The target is a DUF3347 domain-containing protein from Flavobacterium.

Target sequence: MKNLIIAFSLFFAVGASAQAKKQLTPAKATPKAAVVAAPKLTNLEKAQKNVADLNAFIPLSAEKQATFTELFTTKYKMLEGAGDSADRKQIISYQIARKIEASIDAESFEKIKSNETLFQKLTN

Starting nanobody, numbered sequentially along the chain: QVQLVESGGGLVQAEGSLRLSCLVSGDVPRFYFMGWYRQAPGKQREFVARISSDGSPAYADSVRGRFTISKDNSKKTLYLQMGSLQPEDTAVYYCRLWSGTSYWGQGTQVTVSS

In silico complex, binder last:
Amino acid sequence: MKNLIIAFSLFFAVGASAQAKKQLTPAKATPKAAVVAAPKLTNLEKAQKNVADLNAFIPLSAEKQATFTELFTTKYKMLEGAGDSADRKQIISYQIARKIEASIDAESFEKIKSNETLFQKLTN
Amino acid sequence: QVQLVESGGGLVQAEGSLRLSCLVSGDVPRFYFMGWYRQAPGKQREFVARISSDGSPAYADSVRGRFTISKDNSKKTLYLQMGSLQPEDTAVYYCRLWSGTSYWGQGTQVTVSS
Repeated sequence: MKNLIIAFSLFFAVGASAQAKKQLTPAKATPKAAVVAAPKLTNLEKAQKNVADLNAFIPLSAEKQATFTELFTTKYKMLEGAGDSADRKQIISYQIARKIEASIDAESFEKIKSNETLFQKLTN
Repeated sequence: QVQLVESGGGLVQAEGSLRLSCLVSGDVPRFYFMGWYRQAPGKQREFVARISSDGSPAYADSVRGRFTISKDNSKKTLYLQMGSLQPEDTAVYYCRLWSGTSYWGQGTQVTVSS
């Protein structure tokens, strides 16, 4: 697990550093200001996507949506702090799963946990 | 990685008892949920019981009071003690470990005759 995460981190670092500026043509240097790159999602925006996915599966009250927005925002902040550590990411996933469990009724939590695709998205 | 092997299934009369076992091998994470799920023919797999790494249990309403989940860390084994069995408990029972991703066993058949 640690070795896989180290390799995953190396792929991220190599991929980022492998983006040579030379492969962009300078003939469109002014389009750099005119080129609207897709905005990088904030932790809040990522959390809002998590809440939308959850709400589509199990409808949430507005109060619960706010609760889960804060929970998932915290998740993404914790994941930033984990870097490429598989062990820390796994601990974070478990902690988030326990926080979801504490924030919803037991029947709903088990339904969420049984939806493997959704549960993966919510805990990672 | 983690491997899970279920055993202890079989044929039992209604009101009878069975004990399922799930032997866990490989690099078991420190923090996890483990549990039992079941799938009857033509139905979706459903939750039965889980135990977290700290030993706290939870049960589906349909089995609460009849089934007991437990683990023996020294034997790396998860148990499901099933009592007061009814024909609707007939299913393939699966062991699951979750620790950020899922590991599943191959299942063990439980058949409850009336």

All structures and binding effects described here are computational predictions, and none was measured experimentally.

## Mutant 1: F33L

F33, in the nanobody's CDR1, rests against target Y94, R98 and F109. With leucine in its place, predicted affinity falls sharply. L33 retains only Y94, and the salt bridge from binder D54 to target R98 disappears, although binder R50 and S53 pick up target E110 and R98, respectively. Leucine probably cannot span a surface that the flat aromatic ring covers.

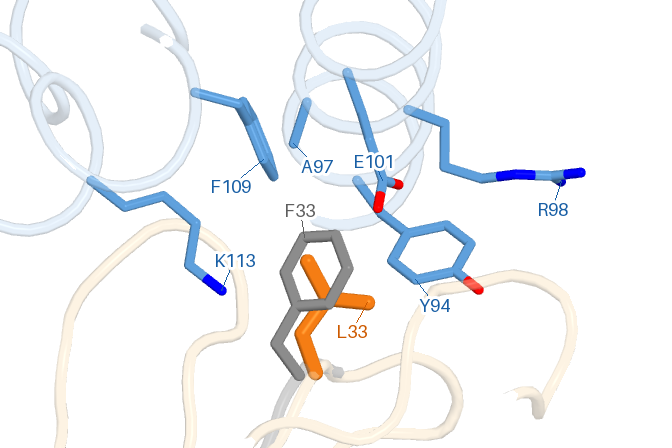
F33L beside target Y94, R98 and F109, with the old side chain in gray, the new one in orange and target residues in blue. These views use one predicted model apiece and draw its polar contacts as dashes; the text goes by what most predictions agree on, which may be fewer bonds.

## Mutant 2: F33I

Isoleucine replaces the same ring, which lies against target Y94, R98 and F109. This mutant is predicted to bind more weakly than the starting design. I33 likewise reaches only Y94, suggesting that hydrophobicity alone is insufficient here.

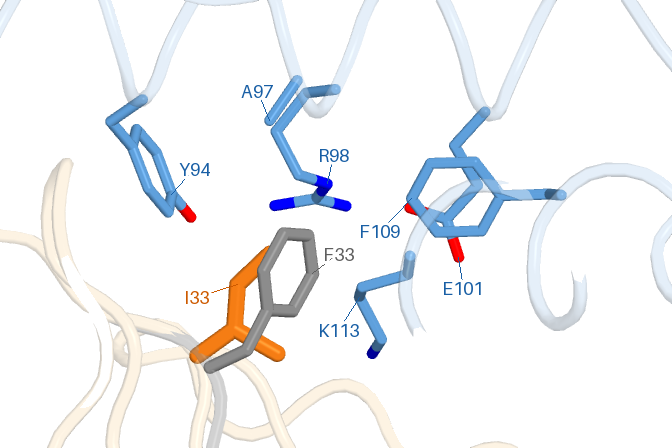
F33I with target Y94, R98, F109 and their neighbors.

## Mutant 3: Y32G

Binder Y32, in CDR1, only grazes target Y94. Removing its side chain is predicted to be damaging. The nanobody shifts, leaving G32 in marginal contact with target L10 and Y94. Binder F33 gains target A97 and binder R50 pairs with target E110, but the bridge from binder D54 to target R98 breaks. The tyrosine may support the loop's shape, which flexible glycine would loosen.

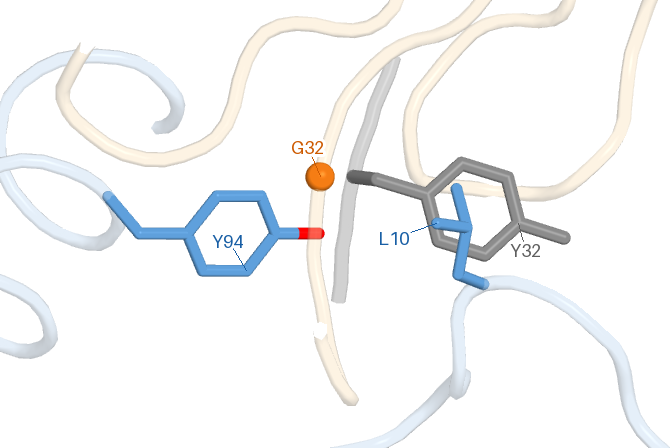
Y32G near target L10 and Y94, with the old binder laid onto the new pose.

## Mutant 4: W98H

In CDR3, W98 lies across target S93, Y94, A97, F119 and T123. Predicted affinity rises with histidine, making this the best design so far. H98 sits against target K113 and F119 and hydrogen-bonds to the K113 backbone. Binder F33 gains target A97 and K113, and framework Y37 bonds to target E110, while binder S99 loses target Q90 and W104 loses its hydrogen bond to target E116. The smaller, polar ring may let the nanobody settle closer to K113.

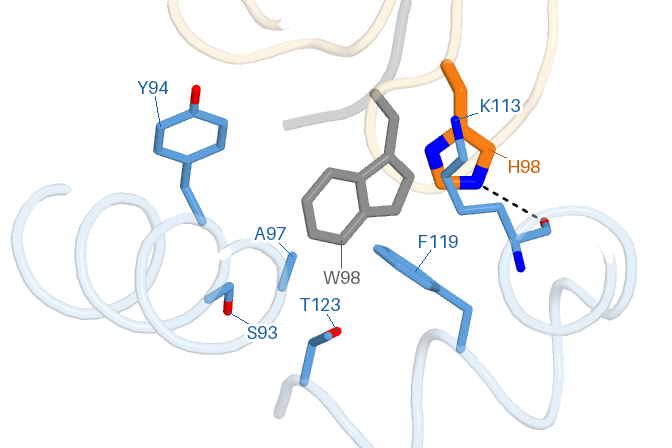
W98H among target S93, Y94, A97, K113, F119 and T123.

## Mutant 5: S99W

With H98 in place, the neighboring CDR3 residue S99 has no lasting contact with the target. Tryptophan here is predicted to be advantageous, and the double mutant becomes the best design so far. W99 covers target S93, Y94, A97 and F119, apparently refilling much of the surface that W98 once occupied. Binder R30 gains target I91 and D54 bonds to target Y94, while binder F33 loses Y94 and S102 loses a backbone bond to target E116.

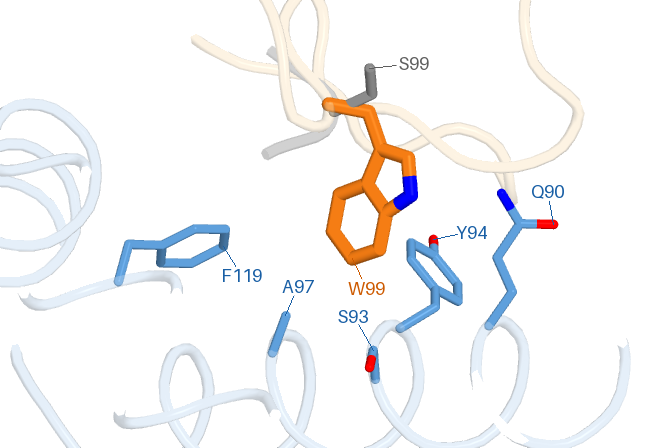
S99W with target Q90, S93, Y94, A97 and F119.

## Mutant 6: S53T

Binder S53, in CDR2, hydrogen-bonds to target Y94. Threonine is predicted to be tolerated, with no clear gain, so serine stays. T53 leans on Y94 and bonds to it through the backbone, seemingly an even exchange.

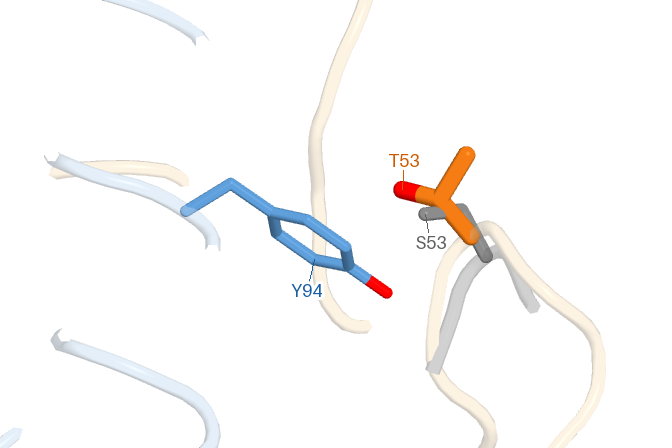
S53T next to target Y94.

## Mutant 7: R50Y

R50, in CDR2, forms salt bridges with target E101 and E110, contacts F109 and hydrogen-bonds to the A106 backbone. Relative to the best design so far, the tyrosine mutant is predicted to bind far more weakly. No reliable pose emerges. A neutral, rigid ring probably cannot replace a long cationic side chain between acidic residues.

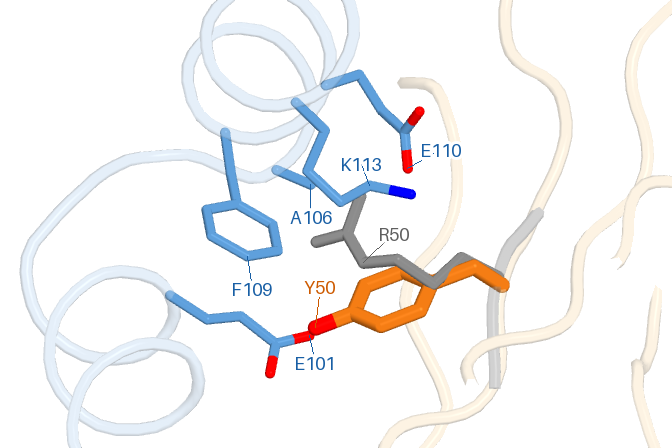
R50Y placed on the earlier design's pose, near target E101, A106, F109 and E110.

## Mutant 8: Y32E

Glutamate replaces binder Y32, which still just brushes target Y94. Predicted affinity falls steeply, and the complex cannot be modelled with confidence. The faint original contact does not explain this, but together with Y32G the result suggests a structural role for the ring.

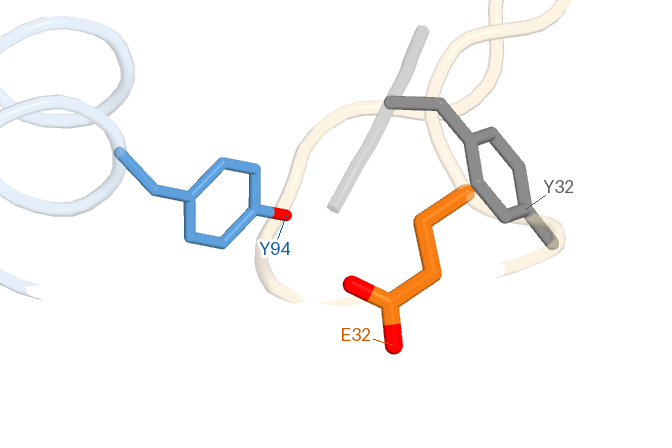
Y32E placed on the earlier design's pose, beside target Y94.

## Mutant 9: G100L

G100, in CDR3, lies at the fringe of target E116 and Q120. The leucine mutant is predicted to bind more weakly. L100 merely skims E116, so it adds little contact and may restrict a backbone conformation that glycine permits.

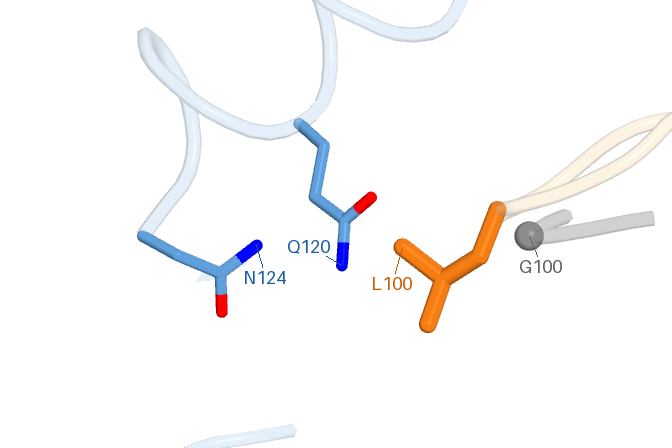
G100L near target Q120 and N124.

## Mutant 10: R30L

In CDR1, R30 forms a salt bridge with target D87 and lies along I91. The swap to leucine is predicted to be strongly damaging. L30 makes no persistent target contact, probably because it lacks both the charge for D87 and the reach for I91.

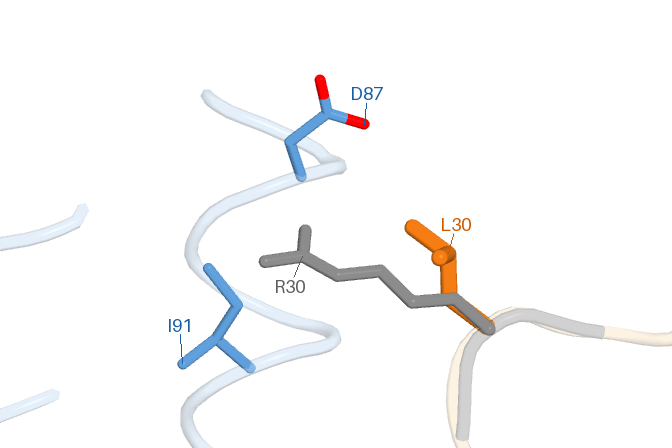
R30L with target D87 and I91.

## Mutant 11: Y59M

Binder Y59, in CDR2, has only glancing contact with target A106. Methionine leaves predicted affinity essentially unchanged and is not kept. M59 is equally peripheral, so this side chain seems to contribute little.

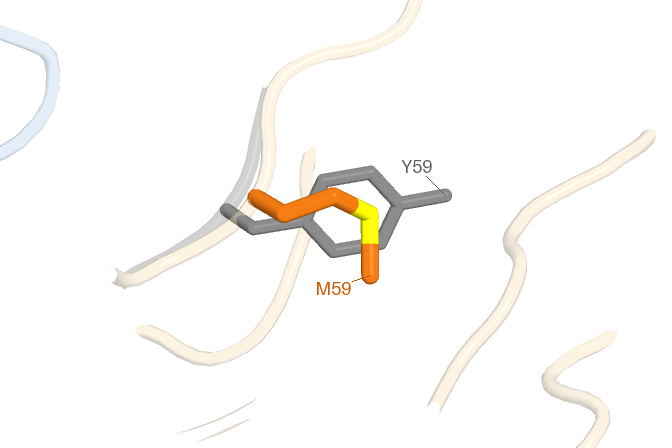
Y59M, with no target residue close enough to be drawn.

## Mutant 12: H98N

Binder H98 now rests on target K113 and F119. With asparagine, predicted affinity falls markedly. N98 has no stable hold on the target. Since both histidine and tryptophan reach F119, a ring seems to matter here, and polarity alone does not suffice.

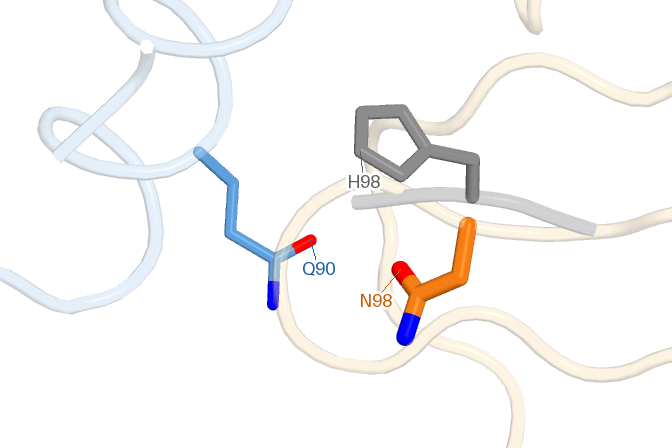
H98N near target Q90, with the old binder laid onto the new pose.

## Mutant 13: F33D

In the best design so far, binder F33 nestles among target A97, R98, F109 and K113. Aspartate is predicted to be severely damaging. D33 forms a salt bridge with K113 but gives up the ring's packing. Binder Y37 and S52 also stop pressing on target E110 and R98, respectively, and binder D54 loses its bond to target Y94. The ion pair apparently cannot repay the loss of nonpolar surface.

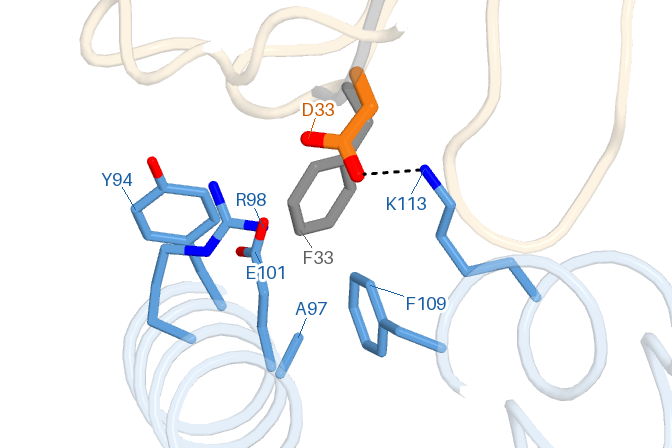
F33D among target A97, R98, F109, K113 and their neighbors.

## Mutant 14: S52D

S52, in CDR2, sits against target R98 and hydrogen-bonds to it. The aspartate mutant is predicted to bind much more weakly. Yet D52 forms a salt bridge with R98 and a hydrogen bond with target Y94, and binder S102 regains its backbone bond to target E116. These contacts do not explain the loss, though crowding or repulsion from nearby binder D54 might.

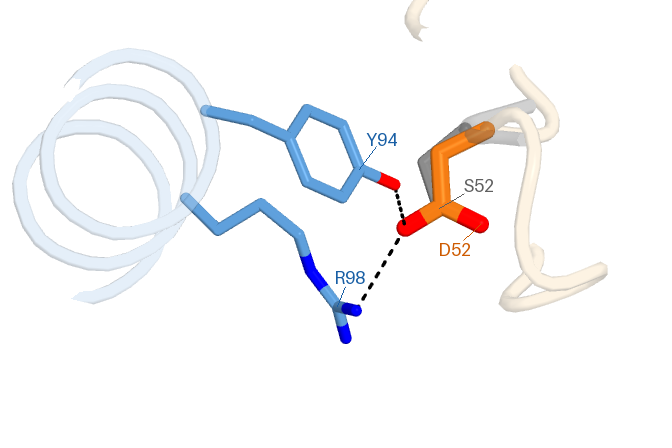
S52D beside target Y94 and R98.

## Mutant 15: S52Y

Tyrosine replaces the same serine, the hydrogen-bond partner of target R98. Predicted affinity again falls sharply, and no dependable pose is found. Both swaps at this position are consistent with a tight space that suits a small, neutral side chain.

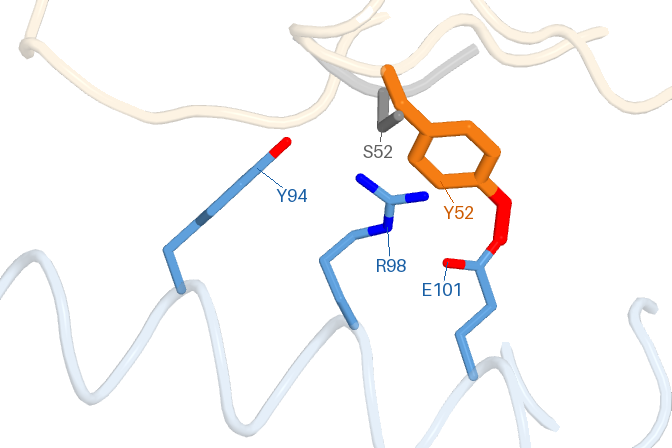
S52Y near target Y94, R98 and E101.

## Mutant 16: F31I

The ring of F31, in CDR1, covers target Q90, I91 and Y94. Isoleucine is predicted to be highly damaging. I31 keeps Q90 and Y94 but misses I91. Binder R30 also loses target D87 and I91, and binder D54 no longer bonds to Y94. The ring probably helps position its neighbors as well as packing directly.

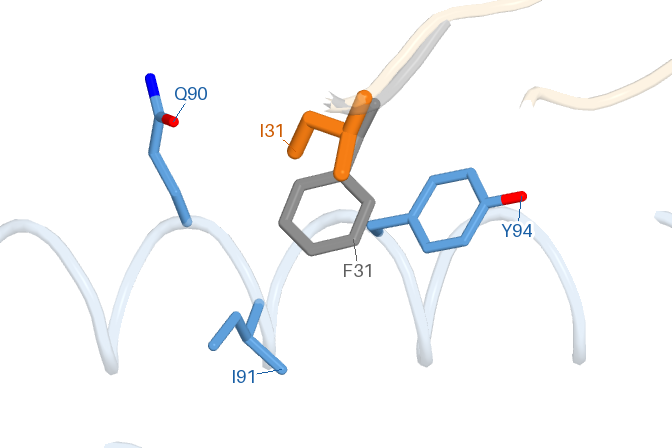
F31I against target Q90, I91 and Y94.

## Mutant 17: D54E

Binder D54, in CDR2, hydrogen-bonds to target Y94 and forms a salt bridge with R98. Glutamate is predicted to be tolerated without improvement, and aspartate is retained. E54 preserves these interactions and adds packing against the same residues, while binder F33 and the S53 backbone gain contact with Y94. The acidic group appears to matter more than its reach.

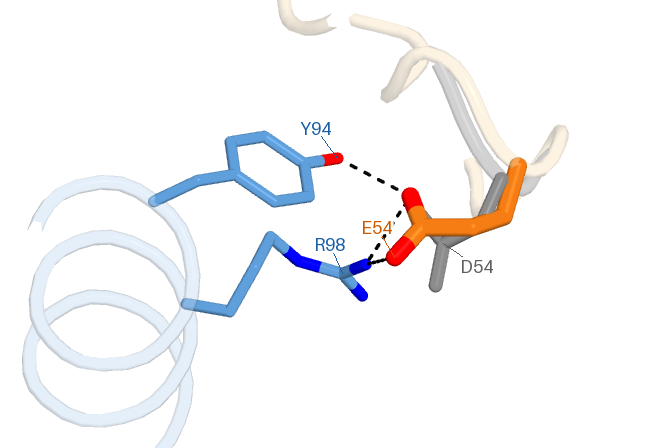
D54E with target Y94 and R98.

## Mutant 18: F33E

Glutamate replaces binder F33 at its site among target A97, R98, F109 and K113. This mutant is predicted to bind far more weakly, and its placement on the target is uncertain. As with the other swaps here, loss of the aromatic ring is the likely cause, despite the basic residues nearby.

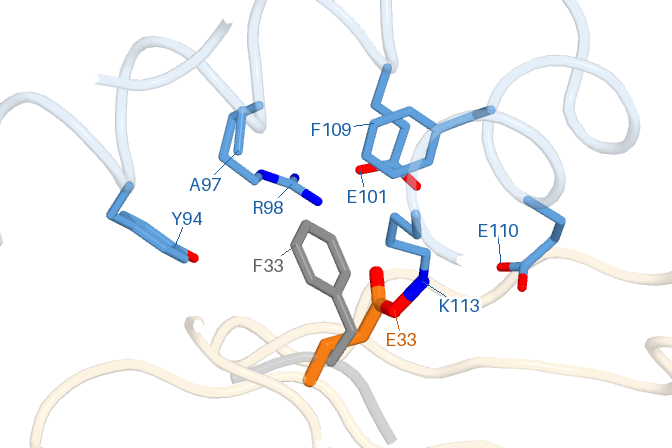
F33E among target A97, R98, F109, K113 and their neighbors.

## Final design and target preferences

The best design overall carries W98H and S99W. It is predicted to bind more tightly than the starting nanobody, and its interface is modelled with confidence.

Final sequence: QVQLVESGGGLVQAEGSLRLSCLVSGDVPRFYFMGWYRQAPGKQREFVARISSDGSPAYADSVRGRFTISKDNSKKTLYLQMGSLQPEDTAVYYCRLHWGTSYWGQGTQVTVSS

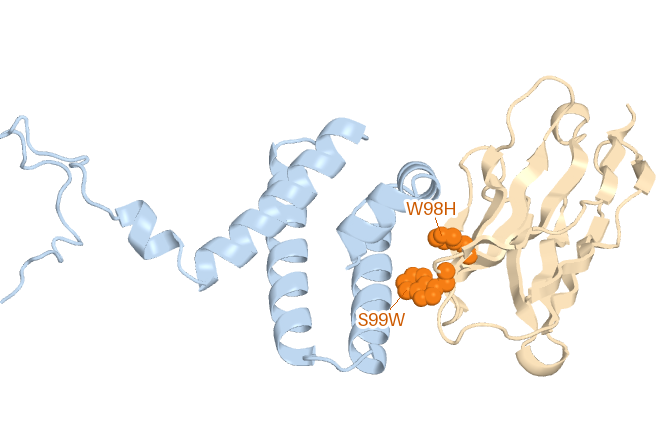
The final complex, with the target in pale blue, the binder in pale orange and the side chains changed from the start as orange spheres.

The predictions favor aromatic rings against this helical surface: binder F31 on target Q90, I91 and Y94; F33 among A97, R98, F109 and K113; H98 on K113 and F119; and W99 across S93, Y94, A97 and F119. The benefit of W99 is seen with H98 already present.

Around these rings, they favor complementary charges: binder R30 for target D87, R50 for E101 and E110, and aspartate or glutamate at binder position 54 for R98. Serine suits binder position 52, and Y32 and G100 are best kept despite their slight contacts. Positions 53 and 59 tolerate threonine and methionine, respectively.

The predictions disfavor trading the interface rings for aliphatic or small polar side chains, removing the positive charge at 30 or 50, and enlarging residue 52. They also warn against adding a salt bridge at the expense of a well-fitted residue, as aspartate does at binder positions 33 and 52.